# Side-chain edits in a nanobody against a lactose-specific EIIA component

The binder, a 116-residue nanobody, covered a largely helical surface of the PTS system lactose-specific EIIA component from Erysipelotrichales. This surface had a hydrophobic centre of phenylalanine, isoleucine and glycine, bordered by histidines, tyrosines, an asparagine and several glutamates.

Target sequence: MTEETIQEMSFEIIGYAGNAFSYFYEAVEEMMEENKERAKELYNLGKKELTQAHKVQTDLLISEANGEKVNINVILIHAQDHLMTTIMYERIARQMIRILDKEARL

Starting binder sequence: QLQLVESGGGLVQAGGSLRLSCTASGSTSLMGWFRQGPGKEREFVAYINLSMGSTYYADSVKGRFTISRDNAKNTLYLQMNSLKSEDTAVYYCAAHQRDTKDPMVWGKGTRVTVSS

Computed backbone of the complex, before any changes:
């Protein structure tokens, strides 16, 4: 696997993870405004983007498992940080939406 | 379709400065710069992630290059200071867009030549 390919895959992971993060953030914002249907739509869009980030990461892992040398570079490390942070934020956003939904019912 | 148009390349003496621009035709969440020097693979230079509010630089340009964006104009900038001959390359703008099956987009590139 070339350095160029690793860097481009890293950029894609950062992009997909960033898209997911933005959707989750927007979903919480819409729930704070009591826009339930829009919040649910945005949350689902975030999940779709996060799935794409995982697919790119999986392709990288498969290449390494097949014996291709994957040189660790700093943008690849940063891509992992973005992905893990977004995974964590998805879980937080899901809980915040549940809390806000219960408050609206009360 | 999202389109990226770079500008600002040219000939500059070592130690000089240039500012590259990249205008996007639509919304993006991640924008960055890559470059390809003579006989080399394309390499990462810098990115700005608007979703997470972060910037990142390749070690070779850290402290000399500054990436920034004007959100109102959908324009990405790369301020290049203290230019060296090894900075000679075609500089490509790259972007990632939301909600599309082909989210990765590349510009045509702008040539930077650093003369000694």
């Amino acid at each position: 696997m070339t350095e160029e390919t690793i860097q481009e895959m890293s950029f894609e992971i950062i992009g997909y993870a960033g898209n997911a993060f933005s959707y989750f953030y927007e979903a919480v914002e819409e729930m704070m405004e009591e826009n339930k249907e829009r919040a649910k739509e945005l949350y689902n869009l975030g999940k779709k983007e996060l799935t794409q980030a995982h697919k790119v990461q999986t392709d990288l892992l498969i290449s390494e498992a097949n014996g291709e040398k994957v040189n660790i570079n700093v943008i690849l490390i940063h891509a992992q940080d973005h992905l893990m942070t977004t995974i964590m934020y998805e879980r937080i956003a899901r809980q915040m939406i549940r809390i806000l939904d219960k408050e609206a019912r009360l | 379709q999202l389109q990226l148009v770079e500008s600002g390349g040219g000939l500059v003496q070592a130690g000089g400065s240039l500012r590259l621009s990249c205008t996007a035709s639509g919304s993006t969440s991640l924008m960055g710069w890559f470059r390809q020097g003579p006989g080399k693979e394309r390499e990462f230079v810098a990115y700005i992630n608007l979703s997470m509010g972060s910037t990142y630089y390749a070690d070779s340009v850290k402290g000399r290059f500054t990436i920034s964006r004007d959100n109102a104009k959908n324009t990405l900038y790369l301020q290049m200071n203290s230019l060296k001959s090894e900075d000679t390359a075609v500089y490509y703008c790259a972007a990632h867009q939301r909600d599309t099956k082909d989210p990765m987009v590349w510009g045509k590139g702008t040539r930077v030549t650093v003369s000694s």

Residues are numbered sequentially along each chain, not by an antibody scheme, and belong to the binder unless marked as the target's. At the start, Leu30, Phe34, Ala94 and Met104 surrounded target Phe11, while Arg42 and Arg98 paired with outlying target glutamates.

All structures and effects on binding described here were computed, and however reasonable they seem, none was measured. Each round edited the best design so far, called the template, and was compared with it.

## Round 1: glutamine in place of Met52, tryptophan of Ala95, valine of Pro103 and histidine of Met104

With these edits, the design ranked far worse. Met52, in CDR2, had rested on target Phe21, His82 and Thr85. In CDR3, Pro103 had met target Tyr16, Met104 had covered target Phe11, and Ala95 had grazed that ring. The variant could not be placed reliably, so the cause remained open.

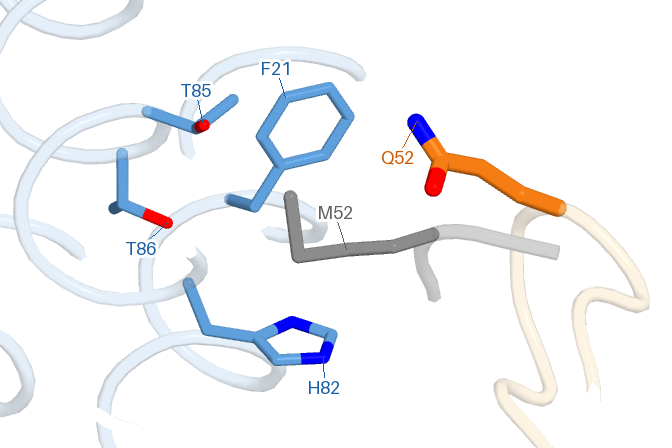
Glutamine (orange) in place of Met52 (gray), overlaid on the template's pose, with target Phe21, His82, Thr85 and Thr86 (blue). Dashes in these pictures mark polar contacts in a single prediction; the text follows the consensus of the predictions, so the two can differ.

## Round 2: tyrosine in place of Ser29, phenylalanine of Leu30, arginine of Tyr47 and histidine of Tyr56

Computed binding went down sharply. Ser29 had hydrogen-bonded to target Asn19, and Tyr47 to target His78 and His82. Leu30 had covered the hydrophobic centre, and Tyr56 had lain on target Val74 and His78. No dependable pose emerged to show which change mattered.

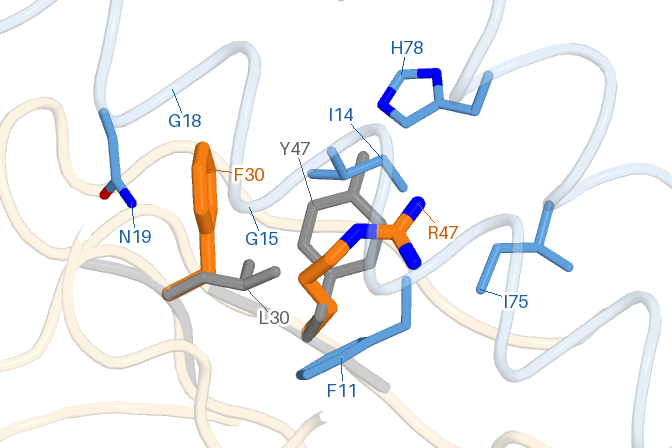
Arginine in place of Tyr47 and phenylalanine in place of Leu30, overlaid near target Phe11, Ile14 and His78.

## Round 3: methionine in place of Leu30 and phenylalanine of Met104

This pair was expected to hurt badly. Both original side chains had pressed against target Phe11, and the new contacts could not be determined. Both replacements were hydrophobic, which suggested that shape also mattered around this ring.

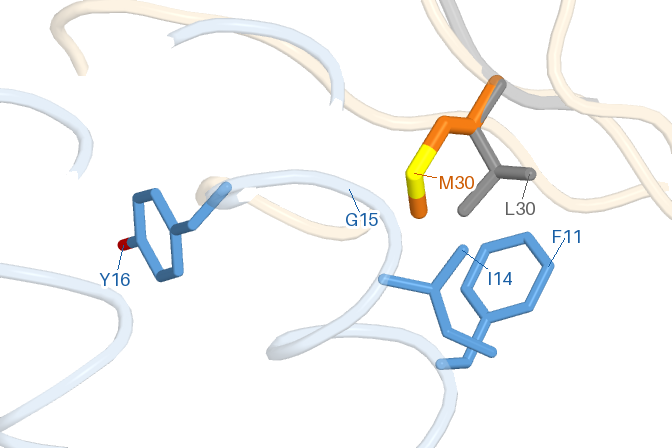
Methionine in place of Leu30, overlaid beside target Phe11, Ile14, Gly15 and Tyr16.

## Round 4: leucine in place of both Met31 and Ser51

The double leucine variant ranked far worse. Met31 had only brushed target Phe11, whereas Ser51 had hydrogen-bonded to the backbone of target Gly18. A leucine side chain cannot make that bond, but the pose was uncertain and neither edit was tested alone.

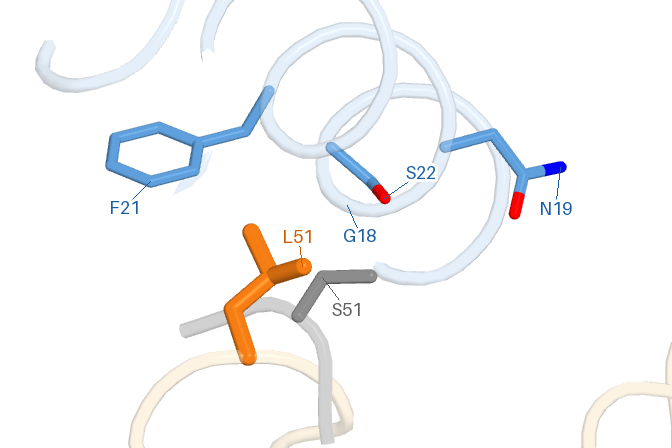
Leucine in place of Ser51, overlaid beside target Gly18, Asn19, Phe21 and Ser22.

## Round 5: asparagine in place of Ser54 and isoleucine of Ala94

These edits sent computed binding steeply down. Ser54 had scarcely reached target His82, while Ala94 had sat directly against target Phe11. The branched isoleucine may have crowded that ring, although there was no trustworthy pose to confirm it.

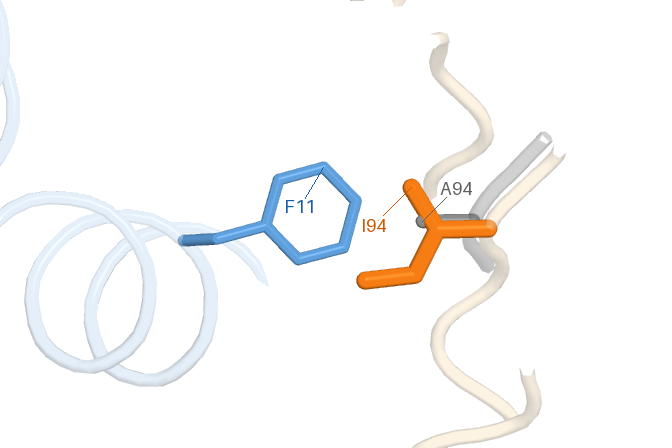
Isoleucine in place of Ala94, with target Phe11.

## Round 6: asparagine in place of Ser51, leucine of His96, arginine of Gln97 and alanine of Met104

The combination ranked better and became the template. Asn51 kept the bond to target Gly18, added one to target Asn19 and touched target Ser22. Leu96 stayed on target Gly15 and Tyr16 but gave up histidine's bond to target Asn19, which Arg97 still held through its backbone. Ala104 remained on target Phe11 and gained packing and a backbone hydrogen bond with target Glu12.

Elsewhere, Phe34 reached target Gln7, Lys101 met target Gln52, and the Asp102 backbone bonded to target Tyr16. Met52 left target His82 and Thr85, and Tyr56 left target Val74. The smaller residue at 104 may have let CDR3 settle closer, but no single edit could be credited.

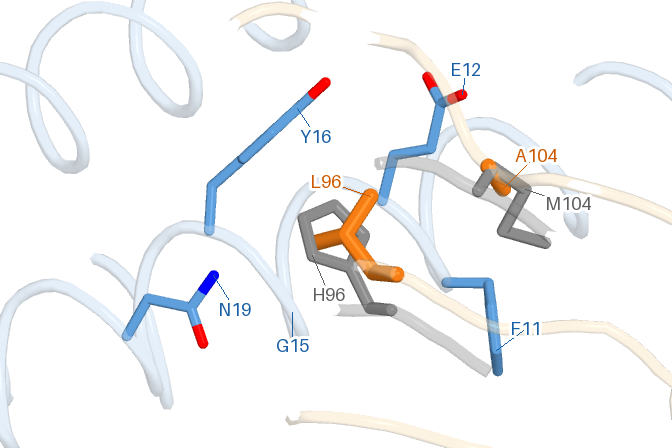
Leucine in place of His96 and alanine in place of Met104, with target Phe11, Glu12, Gly15, Tyr16 and Asn19.

## Round 7: alanine in place of Leu30

Alanine here lowered computed binding greatly. Leu30, in CDR1, had spanned target Phe11, Ile14 and Gly15. Glycine leaves a hollow on a helix face, and alanine was probably too short to fill it, though the variant's placement was unresolved.

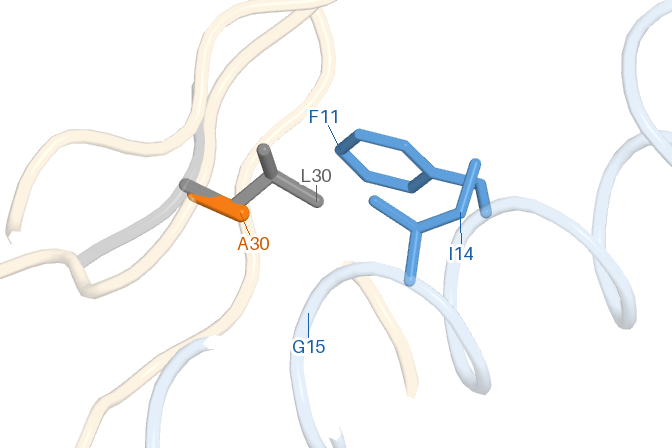
Alanine in place of Leu30, with target Phe11, Ile14 and Gly15.

## Round 8: threonine in place of Tyr56

The threonine variant ranked far worse. Tyr56, just beyond CDR2, had lain against target Ile75 and His78. No reliable pose was obtained, but the shorter threonine plausibly could not replace the broad ring.

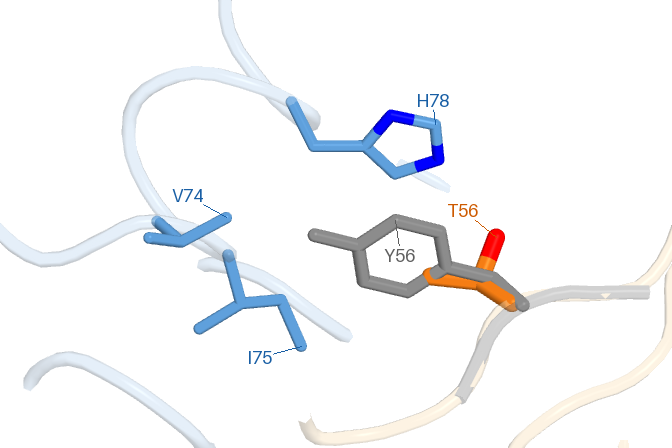
Threonine in place of Tyr56, overlaid beside target Val74, Ile75 and His78.

## Round 9: leucine in place of Gly32

Adding this side chain was expected to hurt severely. Gly32, on the strand after CDR1, had made only glancing contact with target Phe11. The new contacts were unknown; leucine may have taken space needed by that ring or by neighbouring binder residues.

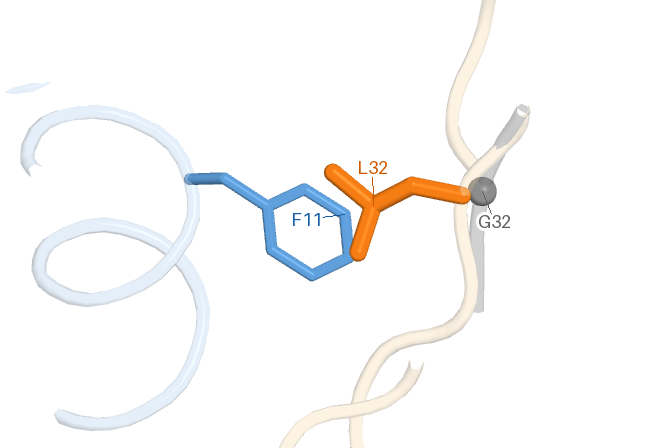
Leucine in place of Gly32, overlaid beside target Phe11.

## Round 10: phenylalanine in place of Arg98 and tyrosine of Lys101

Computed binding fell far below the template's. Arg98 had lain along target Asn19 and Tyr23 and formed a salt bridge with target Glu26, while Lys101 had touched target Gln52. Removing positive charge beside an acidic surface was a plausible cause, though the variant had no settled pose.

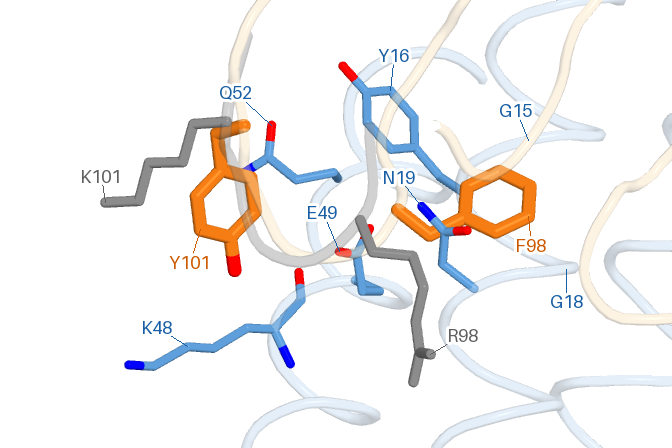
Phenylalanine in place of Arg98 and tyrosine in place of Lys101, overlaid near target Tyr16, Asn19, Glu49 and Gln52.

## Round 11: tyrosine in place of Leu30

Tyrosine ranked far worse than leucine. It still touched target Ile14 and Gly15, but reached target Gly18 instead of Phe11, and the Arg97 backbone lost its bond to target Asn19. The larger ring apparently fitted the hollow poorly.

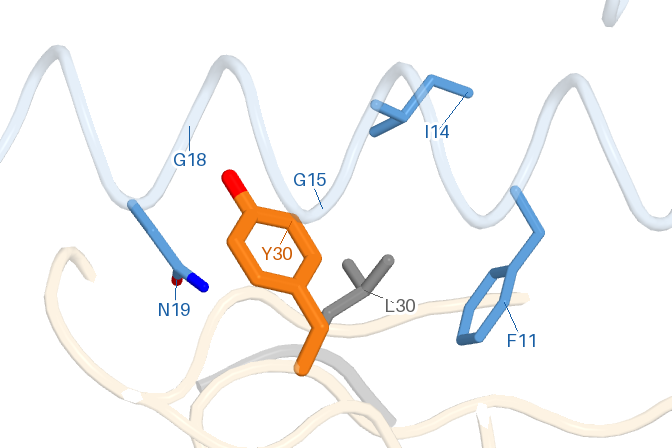
Tyrosine in place of Leu30, with target Phe11, Ile14, Gly15, Gly18 and Asn19.

## Round 12: asparagine in place of both Tyr47 and Arg98, glutamine of Lys101 and lysine of Pro103

A large drop in computed binding followed. The edits removed the Tyr47 ring from target Phe11, Ile14 and His78, and the Arg98 charge from target Glu26. Lys101 had met target Gln52, and Pro103 had only skimmed the surface. The variant could not be positioned with confidence, and the effects could not be separated.

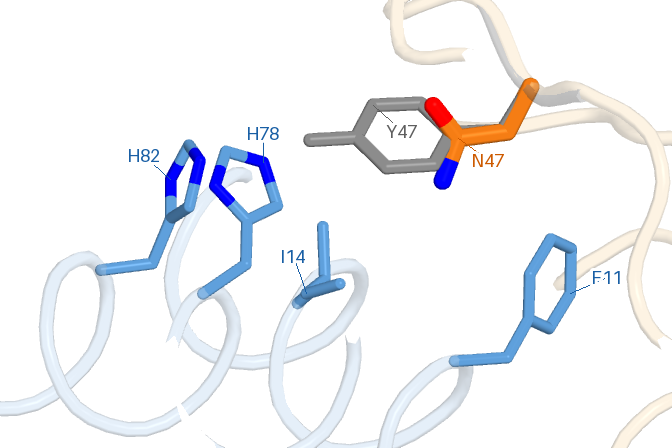
Asparagine in place of Tyr47, overlaid beside target Phe11, Ile14, His78 and His82.

## Round 13: glutamine in place of Arg97 and serine of Asp102

Together these edits were expected to help, and both were carried forward, returning position 97 to its starting residue. Before and after, the backbone at 97 bonded to target Asn19 and that at 102 to target Tyr16. Tyr56 lost its contact with target Ile75. The contacts did not explain the gain.

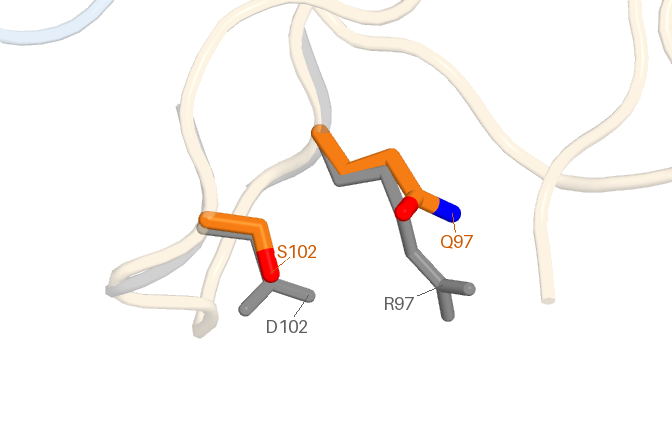
Glutamine in place of Arg97 and serine in place of Asp102, with no target residue near enough to be drawn.

## Round 14: threonine in place of Ser29, leucine of Asn51, valine of Lys101 and arginine of Ala104

This set ranked worse and was not kept. Thr29 preserved the bond to target Asn19, and Val101 the contact with target Gln52. Arg104 formed salt bridges with target Glu8 and Glu12 but lost the backbone bond to the latter, while Arg42 lost its own bridge to target Glu8. Leu51 gave up asparagine's hydrogen bonds, and Arg98 its bond to target Tyr23. These losses may have outweighed the new charge pairs and some added packing.

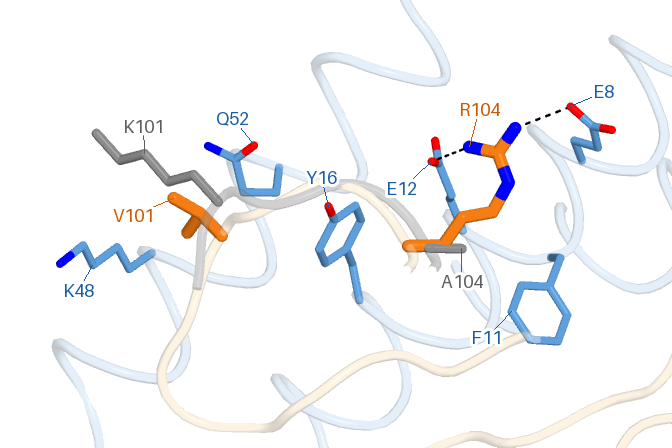
Arginine in place of Ala104 and valine in place of Lys101, with target Glu8, Phe11, Glu12 and Gln52.

## Round 15: valine in place of Leu30

With valine, computed binding went down steeply. No convincing pose showed whether the contacts with target Phe11, Ile14 and Gly15 survived. Taken with alanine and tyrosine, the result suggested that this site needed leucine's particular reach and shape.

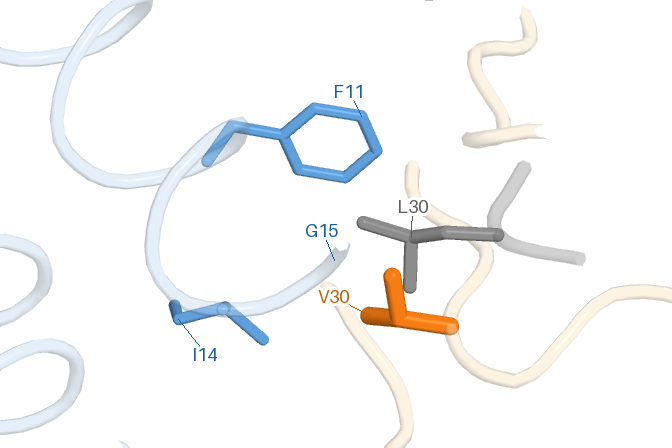
Valine in place of Leu30, with target Phe11, Ile14 and Gly15.

## Round 16: phenylalanine in place of Leu96 and serine of Thr100

The pair was expected to hurt. Phe96 added target Glu12 and Asn19 to leucine's contacts, while position 100 went from marginal contact to none that persisted. Despite gains elsewhere, Tyr47 left target Phe11, Asn51 lost its bond to target Asn19, and Lys101 left target Gln52. The bulkier ring may have displaced its neighbours.

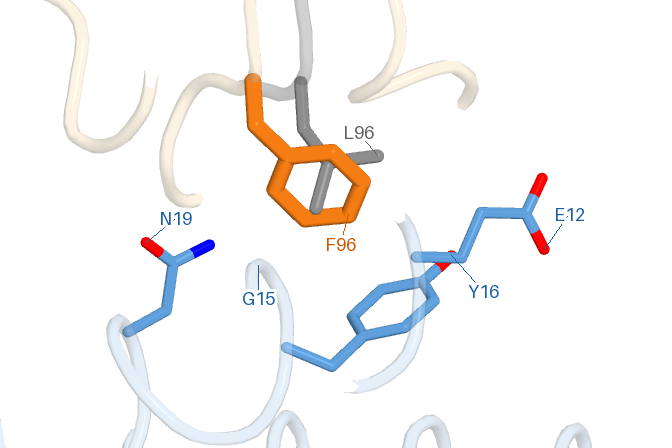
Phenylalanine in place of Leu96, with target Glu12, Gly15, Tyr16 and Asn19.

## Round 17: aspartate in place of Tyr47

Aspartate at this framework position ranked far worse. It touched target Phe11 but lost tyrosine's packing on target Ile14 and His78 and its hydrogen bonds to target His78 and His82. It was probably too short for the histidines and placed a charge beside the hydrophobic centre. New contacts from Asn51 and Tyr56 did not compensate.

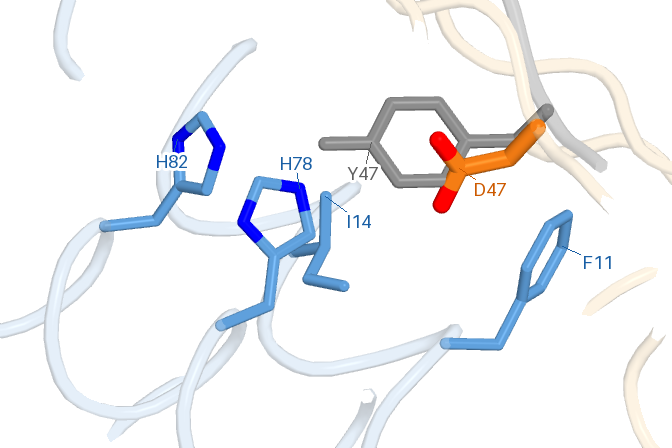
Aspartate in place of Tyr47, with target Phe11, Ile14, His78 and His82.

## Round 18: glycine in place of Pro103

Computed binding went up, and glycine was retained. Proline had hardly touched target Glu12 and Tyr16, whereas the Gly103 backbone hydrogen-bonded to that tyrosine. The Thr100 backbone also bonded to it as Ser102 let go, and Arg98 moved a hydrogen bond from target Tyr23 to Ser22. Glycine is flexible and has the amide hydrogen that proline lacks, and either property could have improved the loop's fit.

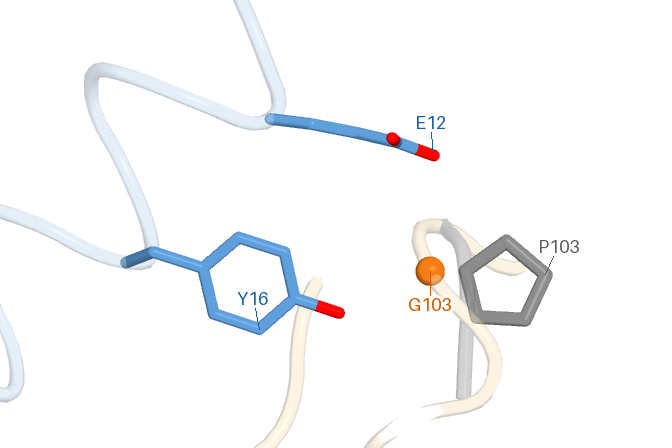
Glycine in place of Pro103, with target Glu12 and Tyr16.

## The final design and the target's preferences

The round 18 design was the best overall and ranked far better than the start, with a confidently predicted interface. It differed from the start by Asn51, Leu96, Ser102, Gly103 and Ala104.

Final binder sequence: QLQLVESGGGLVQAGGSLRLSCTASGSTSLMGWFRQGPGKEREFVAYINLNMGSTYYADSVKGRFTISRDNAKNTLYLQMNSLKSEDTAVYYCAALQRDTKSGAVWGKGTRVTVSS

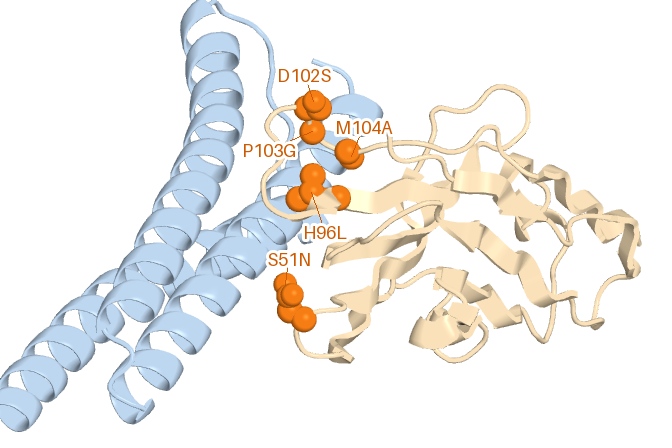
The whole final complex, with the target pale blue, the binder pale orange and side chains that differ from the start as orange spheres.

The predictions favored a closely fitted hydrophobic centre around target Phe11, Ile14 and Gly15. Single edits gave the clearest support for leucine at 30, tyrosines at 47 and 56 against target His78, and glycines at 32 and 103. Evidence for alanines at 94 and 104, leucine at 96 and a small polar residue at 51 came only from combined edits. At the rim, the best design kept Arg42 beside target Glu4 and Glu8, Arg98 beside target Glu26, and CDR3 backbone bonds to target Glu12, Tyr16 and Asn19.

The predictions argued against resizing Leu30, trading either tyrosine for a short polar residue, or adding bulk around target Phe11. They favored a CDR3 whose backbone could lie against the target helix, with the central packing left intact.